# Redesigning an antibody Fv against methenyltetrahydrofolate cyclohydrolase

Methenyltetrahydrofolate cyclohydrolase is an enzyme of folate metabolism. Our target comes from the Bacteroidota/Chlorobiota group, and its sequence may represent a single domain.

Target sequence: MLTEQTLNSFLDELASSSPAPGGGSVAALSGALGAALTAMVCNLTIGKKKYAEVEGEMRDILEKAEDLRSHFTVLIDKDTEAFNKVMEAYSLPKETEQQKALRSVAIQGTMKEAALVPLEVMKHVIDALALASIVAEKGNASSASDAGVSAIMLHAACESAALNVSINLASISDKNFVSWKDEEVTSLLKTSKARAEGIVAIVRKKIGGM

The binder is an antibody Fv made of VH and VL chains, each numbered sequentially rather than by an antibody scheme.

Starting design: VH: EVQLQQSGPVLVKPGASVKISCKASGYTFTSYSMHWVRQSNGKSLEWIGRIITKDGTTSYKHNFKDKASLTVDKSSSTAYMELHSLTSEDSAVYYCARFNGDYWGQGTTLTVSS VL: QAVVTQESALTTSPGETVTLTCRSSTGIGRTLNDVNWVQEKPDHLFTGLIAGTNIRNPGVPARFSGSLIGDKAALTITGAQTEDEAIYFCALENEYTVVFGGGTKLTVL

Predicted complex (target, then binder):
């Protein structure tokens, strides 16, 4: 499990000639970092007298941010697992026409599944940015920069995941599936960018007023 | 801002054909598919079909395959639906809707009357 | 062909939480379908609320949320407002087809 390695061990493997882990696992990791920072702001806000009026909301957001962090963390390994399933499909027998047909179906099916992993990262980023927006506005002002970094890391996850969806879609022959998912990627990127920019604007205003 | 502007109301006789337009603005037209939907008698929505604006690939609900023809003009960012062999049962309000239905046109009322 | 079923009508009050459901005869969790939610207000004003089962479209109020509950898709309005009185359609979408439900008329009194 990649998530059980030390940071240095993960980075060594990432920097190697190994085809995995790759950009998809990195995108999920960036999402997990963003969710963790949102959770951090919640934890630094809860139990403070100055923020008593928002404590209930911060506890709710903390629960949701931790759930998203867990989902992003699972996706770090799921990206590599999806790649391995594609490679297994390519290793299927191809000596008979029936074998070739079964192999072709398996390759295309696993490629569709592999494209859905980074797409799931993008969808979770949208939810995570909604939480980051609330903590940037209402959370502990001393942690405003952490809310800003959360938004930046989350949007980076969305952009990075989008590249990984697109590269997988290039290998899929089903034009309807490719078009359907490419449209979804385009829409998610626009939403992610708009939300992240809004959050950073809030954070810069708060920092400038300190 | 995203806008889908449809052509105006149409009154035709049975057996005629009609072409309804949907002009898109405020976004990159070729980035999103265009769907066509009808609503008869103020009731349920019925999906007619979809066109991938980038390459013109179409998909139709089976009962509309011979009824509707979807096309696009990329240079004018306009989607078209042509309806053939019209009967009074085709009288409805017809909508274009982008992508997964995030933005809708204002509707085009089609009346087929003898 | 999938048949998509919604409640025909629901009534709620301002400030209440209401949940609209959407069921498919072929099952929602058994296919690669997305569930989209669309609001129709008077004079044929259609607005997309939710896409991809749970993703709120830009500009849609935070009181609207989408989810899966068991074998149904759900649209939840937390703290309903009088302006939410409308007809709500769910649609099941995949790469080939879209199937609409019959719509739920929501009354807010």
């Amino acid at each position: 499990m990649l998530t059980e390695q030390t940071l240095n061990s993960f980075l060594d493997e990432l920097a190697s000639s190994s085809p995995a882990p790759g950009g998809g696992s990195v995108a999920a990791l960036s999402g997990a970092l963003g969710a963790a920072l949102t959770a951090m702001v919640c934890n630094l806000t809860i139990g403070k007298k100055k923020y008593a009026e928002v404590e209930g909301e911060m506890r709710d957001i903390l629960e949701k941010a931790e759930d998203l962090r867990s989902h992003f963390t699972v996706l770090i390994d799921k990206d590599t697992e999806a790649f391995n399933k594609v490679m297994e499909a390519y290793s299927l027998p191809k000596e008979t026409e029936q074998q070739k047909a079964l192999r072709s179906v398996a390759i295309q099916g696993t490629m569709k599944e592999a494209a859905l992993v980074p797409l799931e990262v993008m969808k979770h980023v949208i939810d995570a940015l909604a939480l980051a927006s609330i903590v940037a506005e209402k959370g502990n002002a001393s942690s405003a920069s952490d809310a800003g970094v959360s938004a930046i890391m989350l949007h980076a996850a969305c952009e990075s995941a989008a590249l990984n969806v697109s590269i997988n879609l290039a290998s899929i022959s089903d034009k309807n599936f490719v078009s359907w998912k490419d449209e979804e990627v385009t829409s998610l990127l626009k939403t992610s960018k708009a939300r992240a920019e809004g959050i950073v604007a809030i954070v810069r205003k708060k920092i400038g007023g300190m | 801002e995203v806008q889908l502007q449809q052509s105006g109301p149409v009154l035709v006789k049975p057996g005629a054909s009609v072409k309804i337009s949907c002009k898109a603005s405020g976004y990159t037209f070729t980035s999103y598919s265009m769907h066509w939907v009808r609503q008869s008698n103020g009731k349920s929505l019925e999906w007619i079909g979809r066109i991938i604006t980038k390459d013109g690939t179409t998909s139709y609900k089976h009962n509309f395959k011979d009824k509707a023809s979807l096309t696009v003009d990329k240079s004018s960012s306009t989607a078209y639906m042509e309806l053939h062999s019209l009967t009074s049962e085709d009288s409805a309000v017809y909508y274009c809707a982008r992508f997964n239905g995030d933005y809708w046109g204002q509707g085009t009322t089609l009346t087929v009357s003898s | 062909q999938a048949v998509v079923t919604q409640e025909s009508a629901l009534t709620t009050s301002p400030g209440e939480t209401v949940t609209l459901t959407c069921r498919s005869s072929t099952g929602i969790g058994r296919t690669l379908n997305d569930v989209n939610w669309v609001q129709e207000k008077p004079d044929h004003l259609f607005t997309g609320l939710i896409a991809g089962t749970n993703i709120r479209n830009p500009g849609v109020p935070a009181r609207f949320s989408g989810s899966l509950i068991g074998d149904k898709a759900a649209l939840t309005i937390t703290g309903a407002q009088t302006e939410d009185e409308a007809i709500y359609f769910c649609a099941l979408e995949n790469e080939y087809t879209v199937v609409f439900g019959g719509g739920t008329k929501l009354t807010v009194l």

The site on the target is mostly helical. It includes K112, E113, L116 and K123, the loop residue D174, and much of the stretch from N176 to T191, where F177 and W180 sit among polar and charged neighbors. Residues labeled VH or VL belong to the binder; the rest are the target's.

Every structure and binding effect here is computed, and none is measured. Each round mutates the baseline, meaning the best design so far, and is compared against it.

## Round 1: VH N100L

On this prediction, VH N100L would make binding far weaker, and the starting design stays. VH N100, in CDR-H3, has no stable contact with the target, yet the leucine variant cannot be placed reliably at all. The asparagine may help shape the loop that presents VH F99 to E183, E184 and S187.

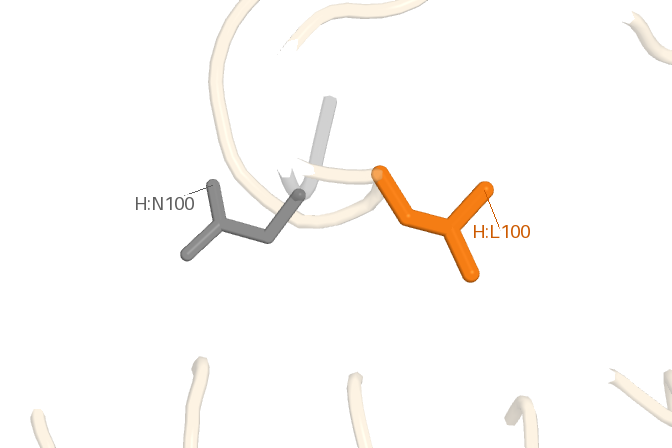
VH N100L, with the old side chain gray and the new one orange; target residues, blue in these close-ups, are too distant to appear here. The close-ups each come from a single predicted structure, whose polar contacts are dashed; the text follows the consensus of the predictions, so the two can differ.

## Round 2: VH Y32F

In silico, VH Y32F improves affinity and becomes the baseline. The CDR-H1 tyrosine rests against S187, while phenylalanine also reaches E183 and T186. Removing the hydroxyl plausibly lets the ring settle against the helix without a polar group to accommodate. The gain comes even though VH S59 loses its hydrogen bond to N176.

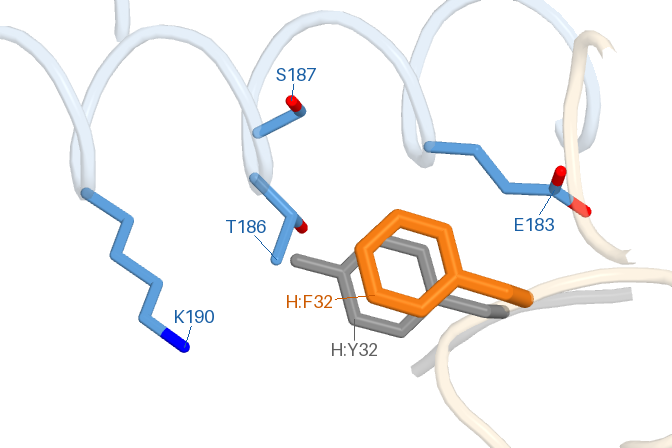
VH Y32F beside target residues E183, T186, S187 and K190.

## Round 3: VL T53N/E95P

For VL T53N/E95P, the affinity forecast is an improvement, and both mutations are carried forward. VL 53, in CDR-L2, makes no lasting contact as either residue. In CDR-L3, VL E95 lies against N176, F177 and W180, but its negative charge is close to that of D174.

Proline keeps the packing, removes the like-charge pairing and may stiffen the loop. VL I55 also picks up contact with L188. Charge relief is an appealing explanation, though neither mutation is tested alone.

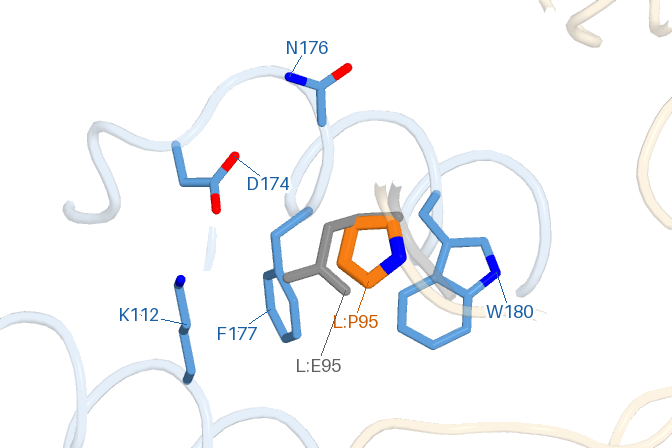
VL E95P with target residues K112, D174, N176, F177 and W180.

## Round 4: VH N100L

Our model estimates that VH N100L sharply diminishes binding on this updated baseline, so the asparagine stays. This time there is a pose to inspect: leucine only grazes W180, and VH F32 loses contact with S187. That fits an indirect role for VH N100 in positioning its surroundings.

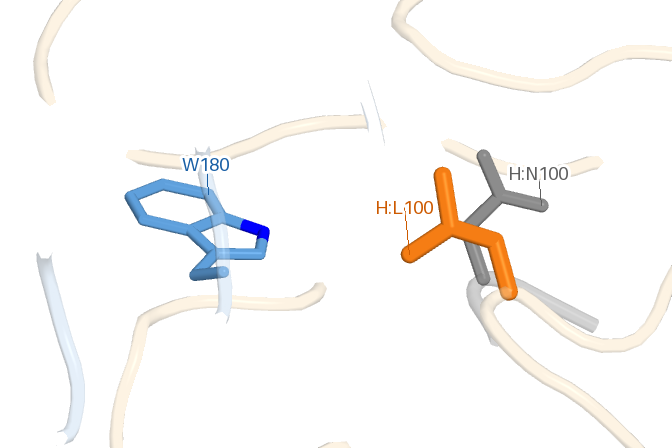
VH N100L near the target's W180.

## Round 5: VL N33E/R56K

VL N33E/R56K is predicted to leave binding about the same, and is not kept. VL 33, in CDR-L1, skims W180 before and after, while VL 56, in CDR-L2, gives up a faint contact with R195. Elsewhere, VL Y96 gains packing against D174, and VL I55 loses it against I126 and L188. Both mutated positions appear peripheral, although opposing effects could be canceling.

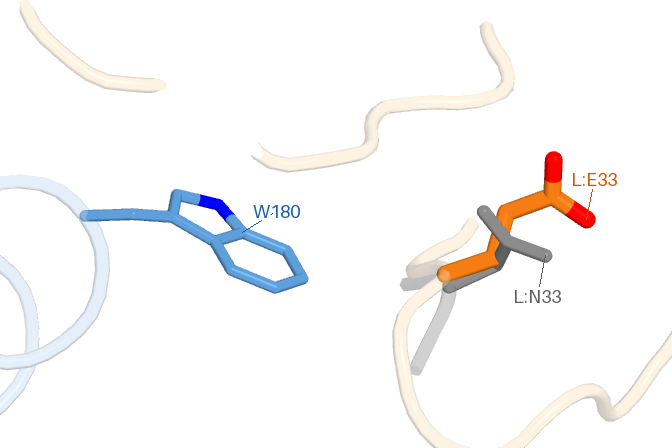
VL N33E next to the target's W180.

## Round 6: VH I52V

The computed affinity of VH I52V is on par with the baseline, which keeps its isoleucine. Both side chains sit against S179 from CDR-H2. Valine is one carbon smaller but branches at the same place, which seems sufficient for this contact.

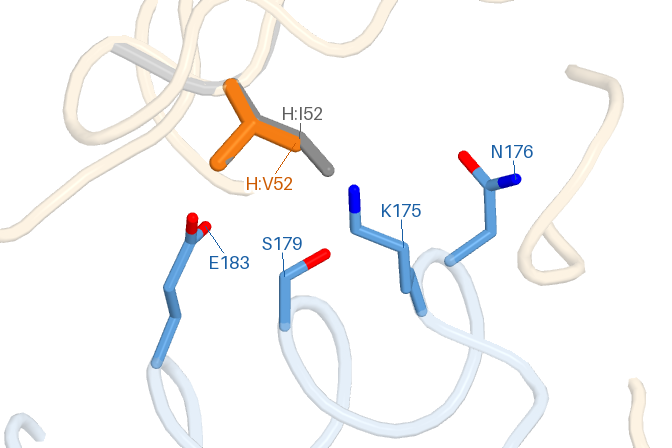
VH I52V with target residues K175, N176, S179 and E183.

## Round 7: VH I52L and VL P95H

The affinity prediction for VH I52L with VL P95H is a steep decline, and the pair is dropped. No trustworthy pose emerges, so the new contacts are unknown. Leucine changes the branching of the side chain facing S179, and histidine puts a larger, polar ring where proline meets N176, F177 and W180. Either could spoil the fit.

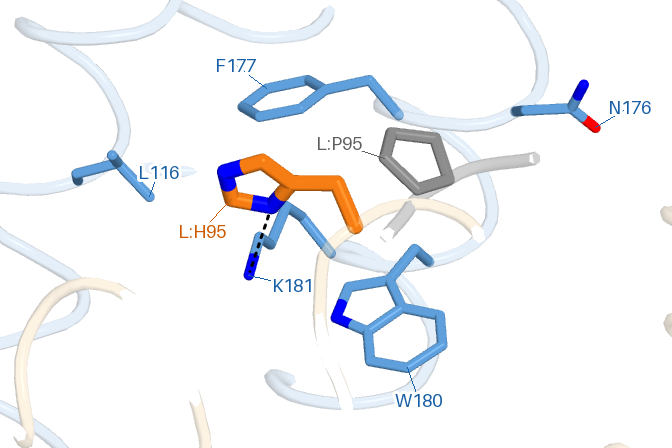
VL P95H among target residues L116, N176, F177, W180 and K181.

## Round 8: VH F32N

By our model's estimate, VH F32N greatly weakens binding, so phenylalanine stays. Its ring covers E183, T186 and S187, whereas asparagine merely brushes E183. Although this patch is polar, it seems better served by a broad, flat side chain than by a small hydrogen-bonding one.

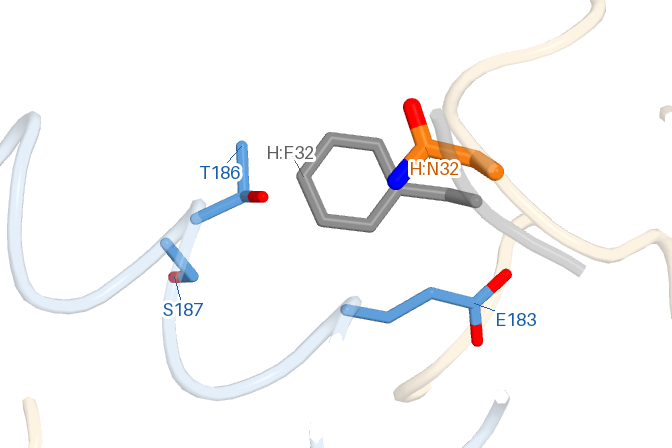
VH F32N facing target residues E183, T186 and S187.

## Round 9: VL L32G

On this prediction, VL L32G would make little difference to binding, and the baseline holds. The CDR-L1 leucine lightly touches L116, F177 and W180; glycine retains only a trace of contact with W180. Being near hydrophobic residues apparently contributes little when the contact is this loose.

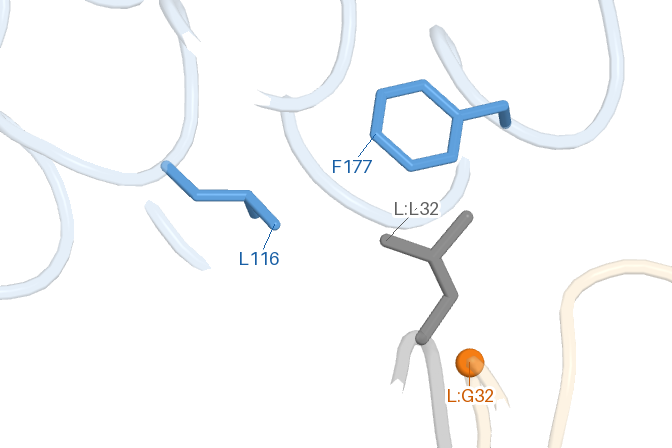
VL L32G near target residues L116 and F177.

## Round 10: VH F32L/K54I

In silico, affinity falls far below the baseline with VH F32L/K54I, and neither mutation is kept. The variant has no dependable pose. Leucine replaces the ring lying on E183, T186 and S187, while isoleucine removes the charge that VH K54, in CDR-H2, uses for a salt bridge with D182. Both are plausible costs, and this round cannot separate them.

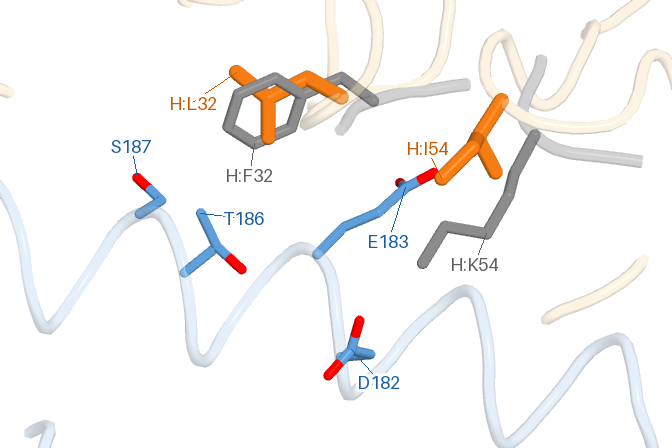
VH F32L/K54I with target residues D182, E183, T186 and S187.

## Round 11: VH F32R and VL N33V

The forecast for VH F32R with VL N33V is a large loss of affinity, leaving the baseline unchanged. Arginine still lies against E183, but forms no salt bridge with it and gives up T186 and S187. Valine at VL 33 skims W180 much as asparagine does.

Elsewhere, VL D34 gains a salt bridge with K123, VL Y96 gains packing against D174, and VL R56 comes near the like-charged R195. Given round 8, the missing ring is the likelier culprit, though it is not isolated here.

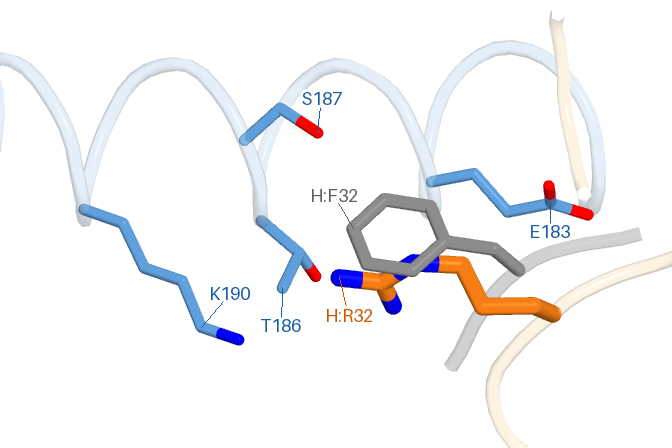
VH F32R beside target residues E183, T186, S187 and K190.

## Round 12: VL E93L

Our model estimates that VL E93L cuts binding severely, so it is discarded. In the baseline, this CDR-L3 glutamate both lies against W180 and hydrogen bonds to it. Leucine hardly reaches the tryptophan. VL D34 also loses its salt bridge with K181 and VL I55 its contact with L188, while VL Y96 gains packing against D174.

Tryptophan has a hydrogen-bond donor in its ring, so a greasy partner is not automatically the best match. The glutamate may use that chemistry to hold this part of the interface in place.

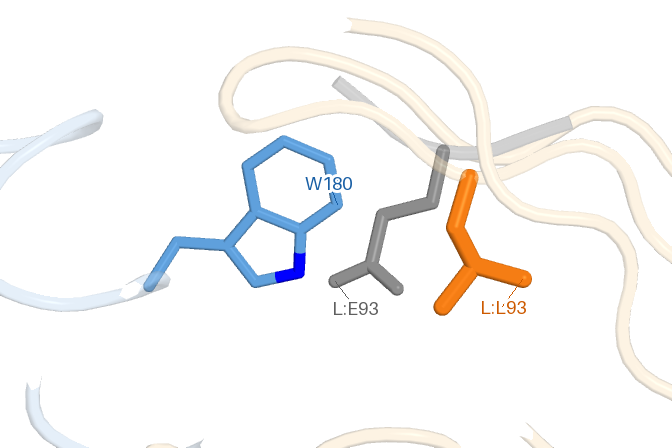
VL E93L next to the target's W180.

## Round 13: VH R50K

With VH R50K, predicted binding is about the same, and arginine remains. The CDR-H2 arginine hydrogen bonds to N176, which lysine only just touches, and VL I55 loses contact with I126. That hydrogen bond appears dispensable, at least when a long, positive side chain remains.

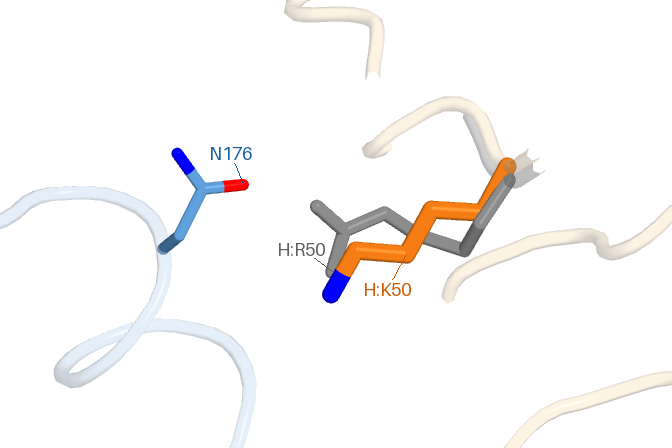
VH R50K near the target's N176.

## Round 14: VH F32Y and VL N94F

Computed affinity drops steeply for VH F32Y with VL N94F, and the pair is set aside. The complex cannot be modeled with confidence. Tyrosine undoes round 2 at the E183, T186 and S187 patch, while phenylalanine adds bulk at a CDR-L3 position that only grazes W180. The starting design holds a pose with that tyrosine, which casts suspicion on VL N94F or the combination.

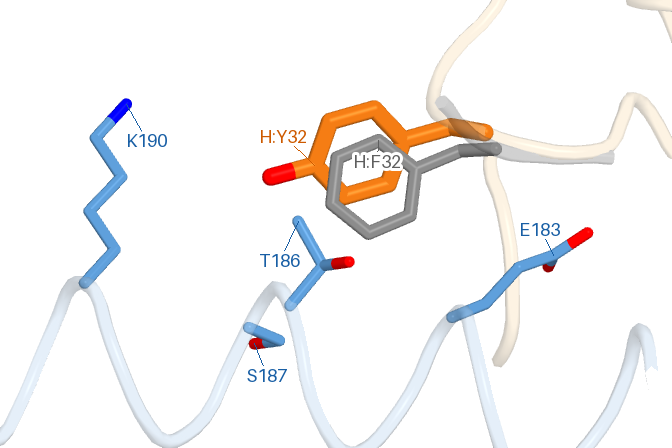
VH F32Y, laid onto the earlier design's pose, with target residues E183, T186, S187 and K190.

## Round 15: VH S59T and VL Y96W

The affinity prediction for VH S59T with VL Y96W is a decline, so the baseline stands. VH 59, in CDR-H2, brushes N176 as either residue. In CDR-L3, tryptophan preserves the packing of VL Y96 against N176 but loses its hydrogen bond to D174. VL I55 also slips off L188. The missing tyrosine hydroxyl, a good donor for aspartate, is a reasonable suspect.

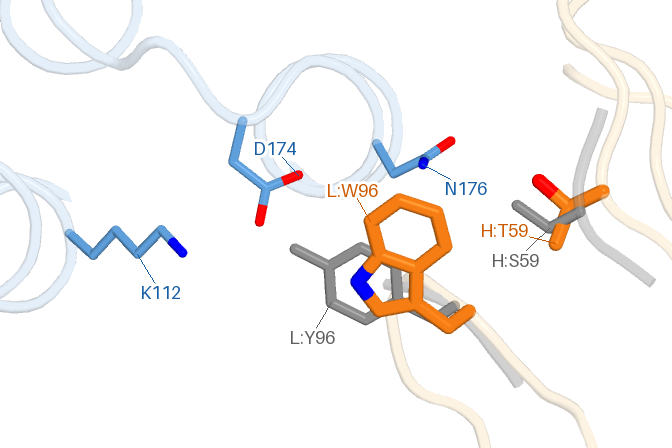
VL Y96W and VH S59T with target residues K112, D174 and N176.

## Round 16: VH R50T and VL Y96Q

Our model estimates that VH R50T with VL Y96Q greatly diminishes binding, and neither is adopted. Threonine loses the arginine's hydrogen bond to N176 and makes no consistent contact. Glutamine gives up both the tyrosine's bond to D174 and its packing on N176, keeping just a faint touch on D174. VL I55 loses I126 too. The pair loosens the hold on N176 from both chains, which may explain the size of the drop.

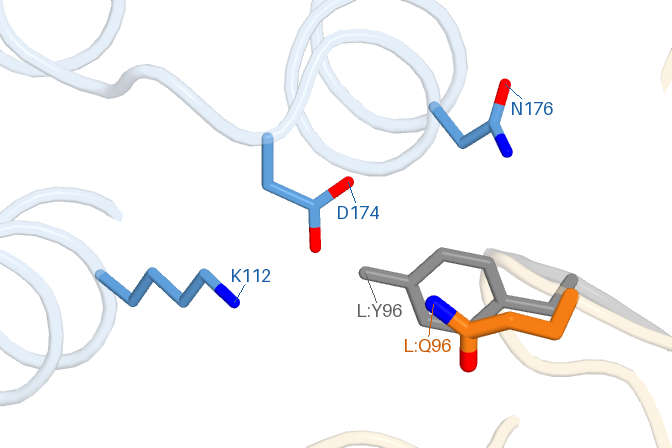
VL Y96Q near target residues K112, D174 and N176.

## Round 17: VL N33Q/I55T

On this prediction, VL N33Q/I55T would make binding stronger, and both mutations join the baseline. Glutamine skims W180 just as asparagine does. In CDR-L2, VL I55 lies against K123, I126 and L188, whereas the smaller, more polar threonine only brushes K123 and L188. Those reduced contacts do not explain the gain, and neither mutation can be credited alone.

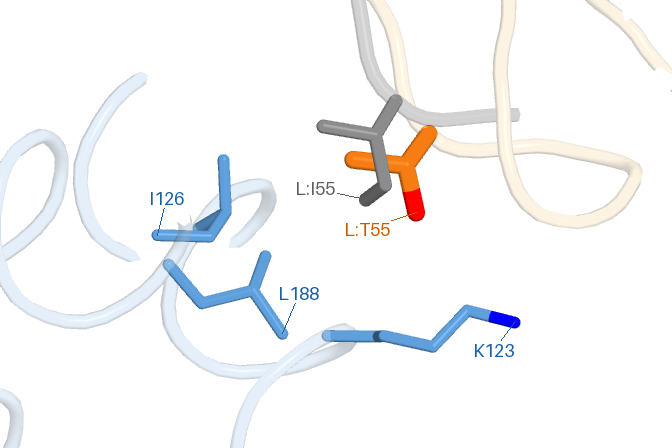
VL I55T with target residues K123, I126 and L188.

## The final design

The best design overall is the one from round 17, carrying VH Y32F and VL N33Q/T53N/I55T/E95P. Its predicted binding is far better than the starting design's, and its interface is modeled with confidence.

Final design: VH: EVQLQQSGPVLVKPGASVKISCKASGYTFTSFSMHWVRQSNGKSLEWIGRIITKDGTTSYKHNFKDKASLTVDKSSSTAYMELHSLTSEDSAVYYCARFNGDYWGQGTTLTVSS VL: QAVVTQESALTTSPGETVTLTCRSSTGIGRTLQDVNWVQEKPDHLFTGLIAGNNTRNPGVPARFSGSLIGDKAALTITGAQTEDEAIYFCALENPYTVVFGGGTKLTVL

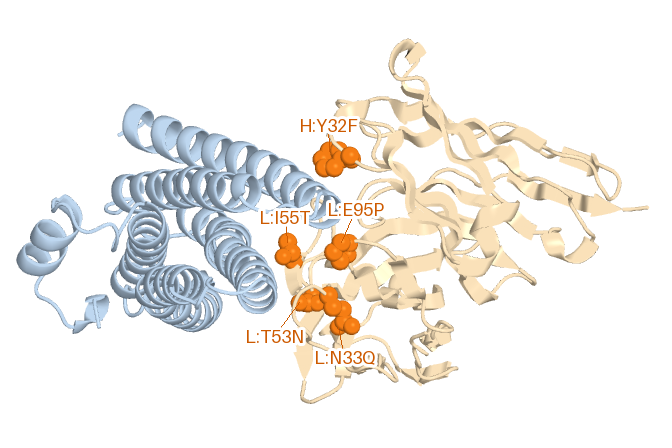
The final complex, with the target pale blue, the binder pale orange and side chains that differ from the start as orange spheres.

## What this target wants from a binder

Along the helix around E183 and S187, the predictions favor aromatic rings. VH F32 and VH F99 cover this surface, while VH S33 hydrogen bonds to E183. Phenylalanine is the best residue tried at VH 32, and every variant without a ring there fares far worse, though only asparagine is tested alone.

Around W180, they favor packing combined with polar pairing. VL E93 hydrogen bonds to the tryptophan, and VL D34 lies against it while forming a salt bridge with K181. Near D174 and N176, the favored design has a compact, uncharged proline at VL 95 and a tyrosine at VL 96 that supplies both a ring and a hydroxyl.

There is more freedom elsewhere. VH 52 accepts isoleucine or valine against S179, VH 50 accepts arginine or lysine, and VL 32 tolerates glycine, even though its leucine rests on K112 and F177 in the final model. Near K123, which hydrogen bonds to the backbone of VL G52, a large hydrophobic residue at VL 55 appears unnecessary.

The predictions argue most clearly against asparagine at VH 32 and leucine at either VL 93 or VH 100, even though VH N100 has no stable target contact. On evidence from paired mutations only, they also suggest avoiding a negative charge or histidine at VL 95, bulk at VL 94, and the loss of the VL Y96 hydroxyl or the VH K54 charge.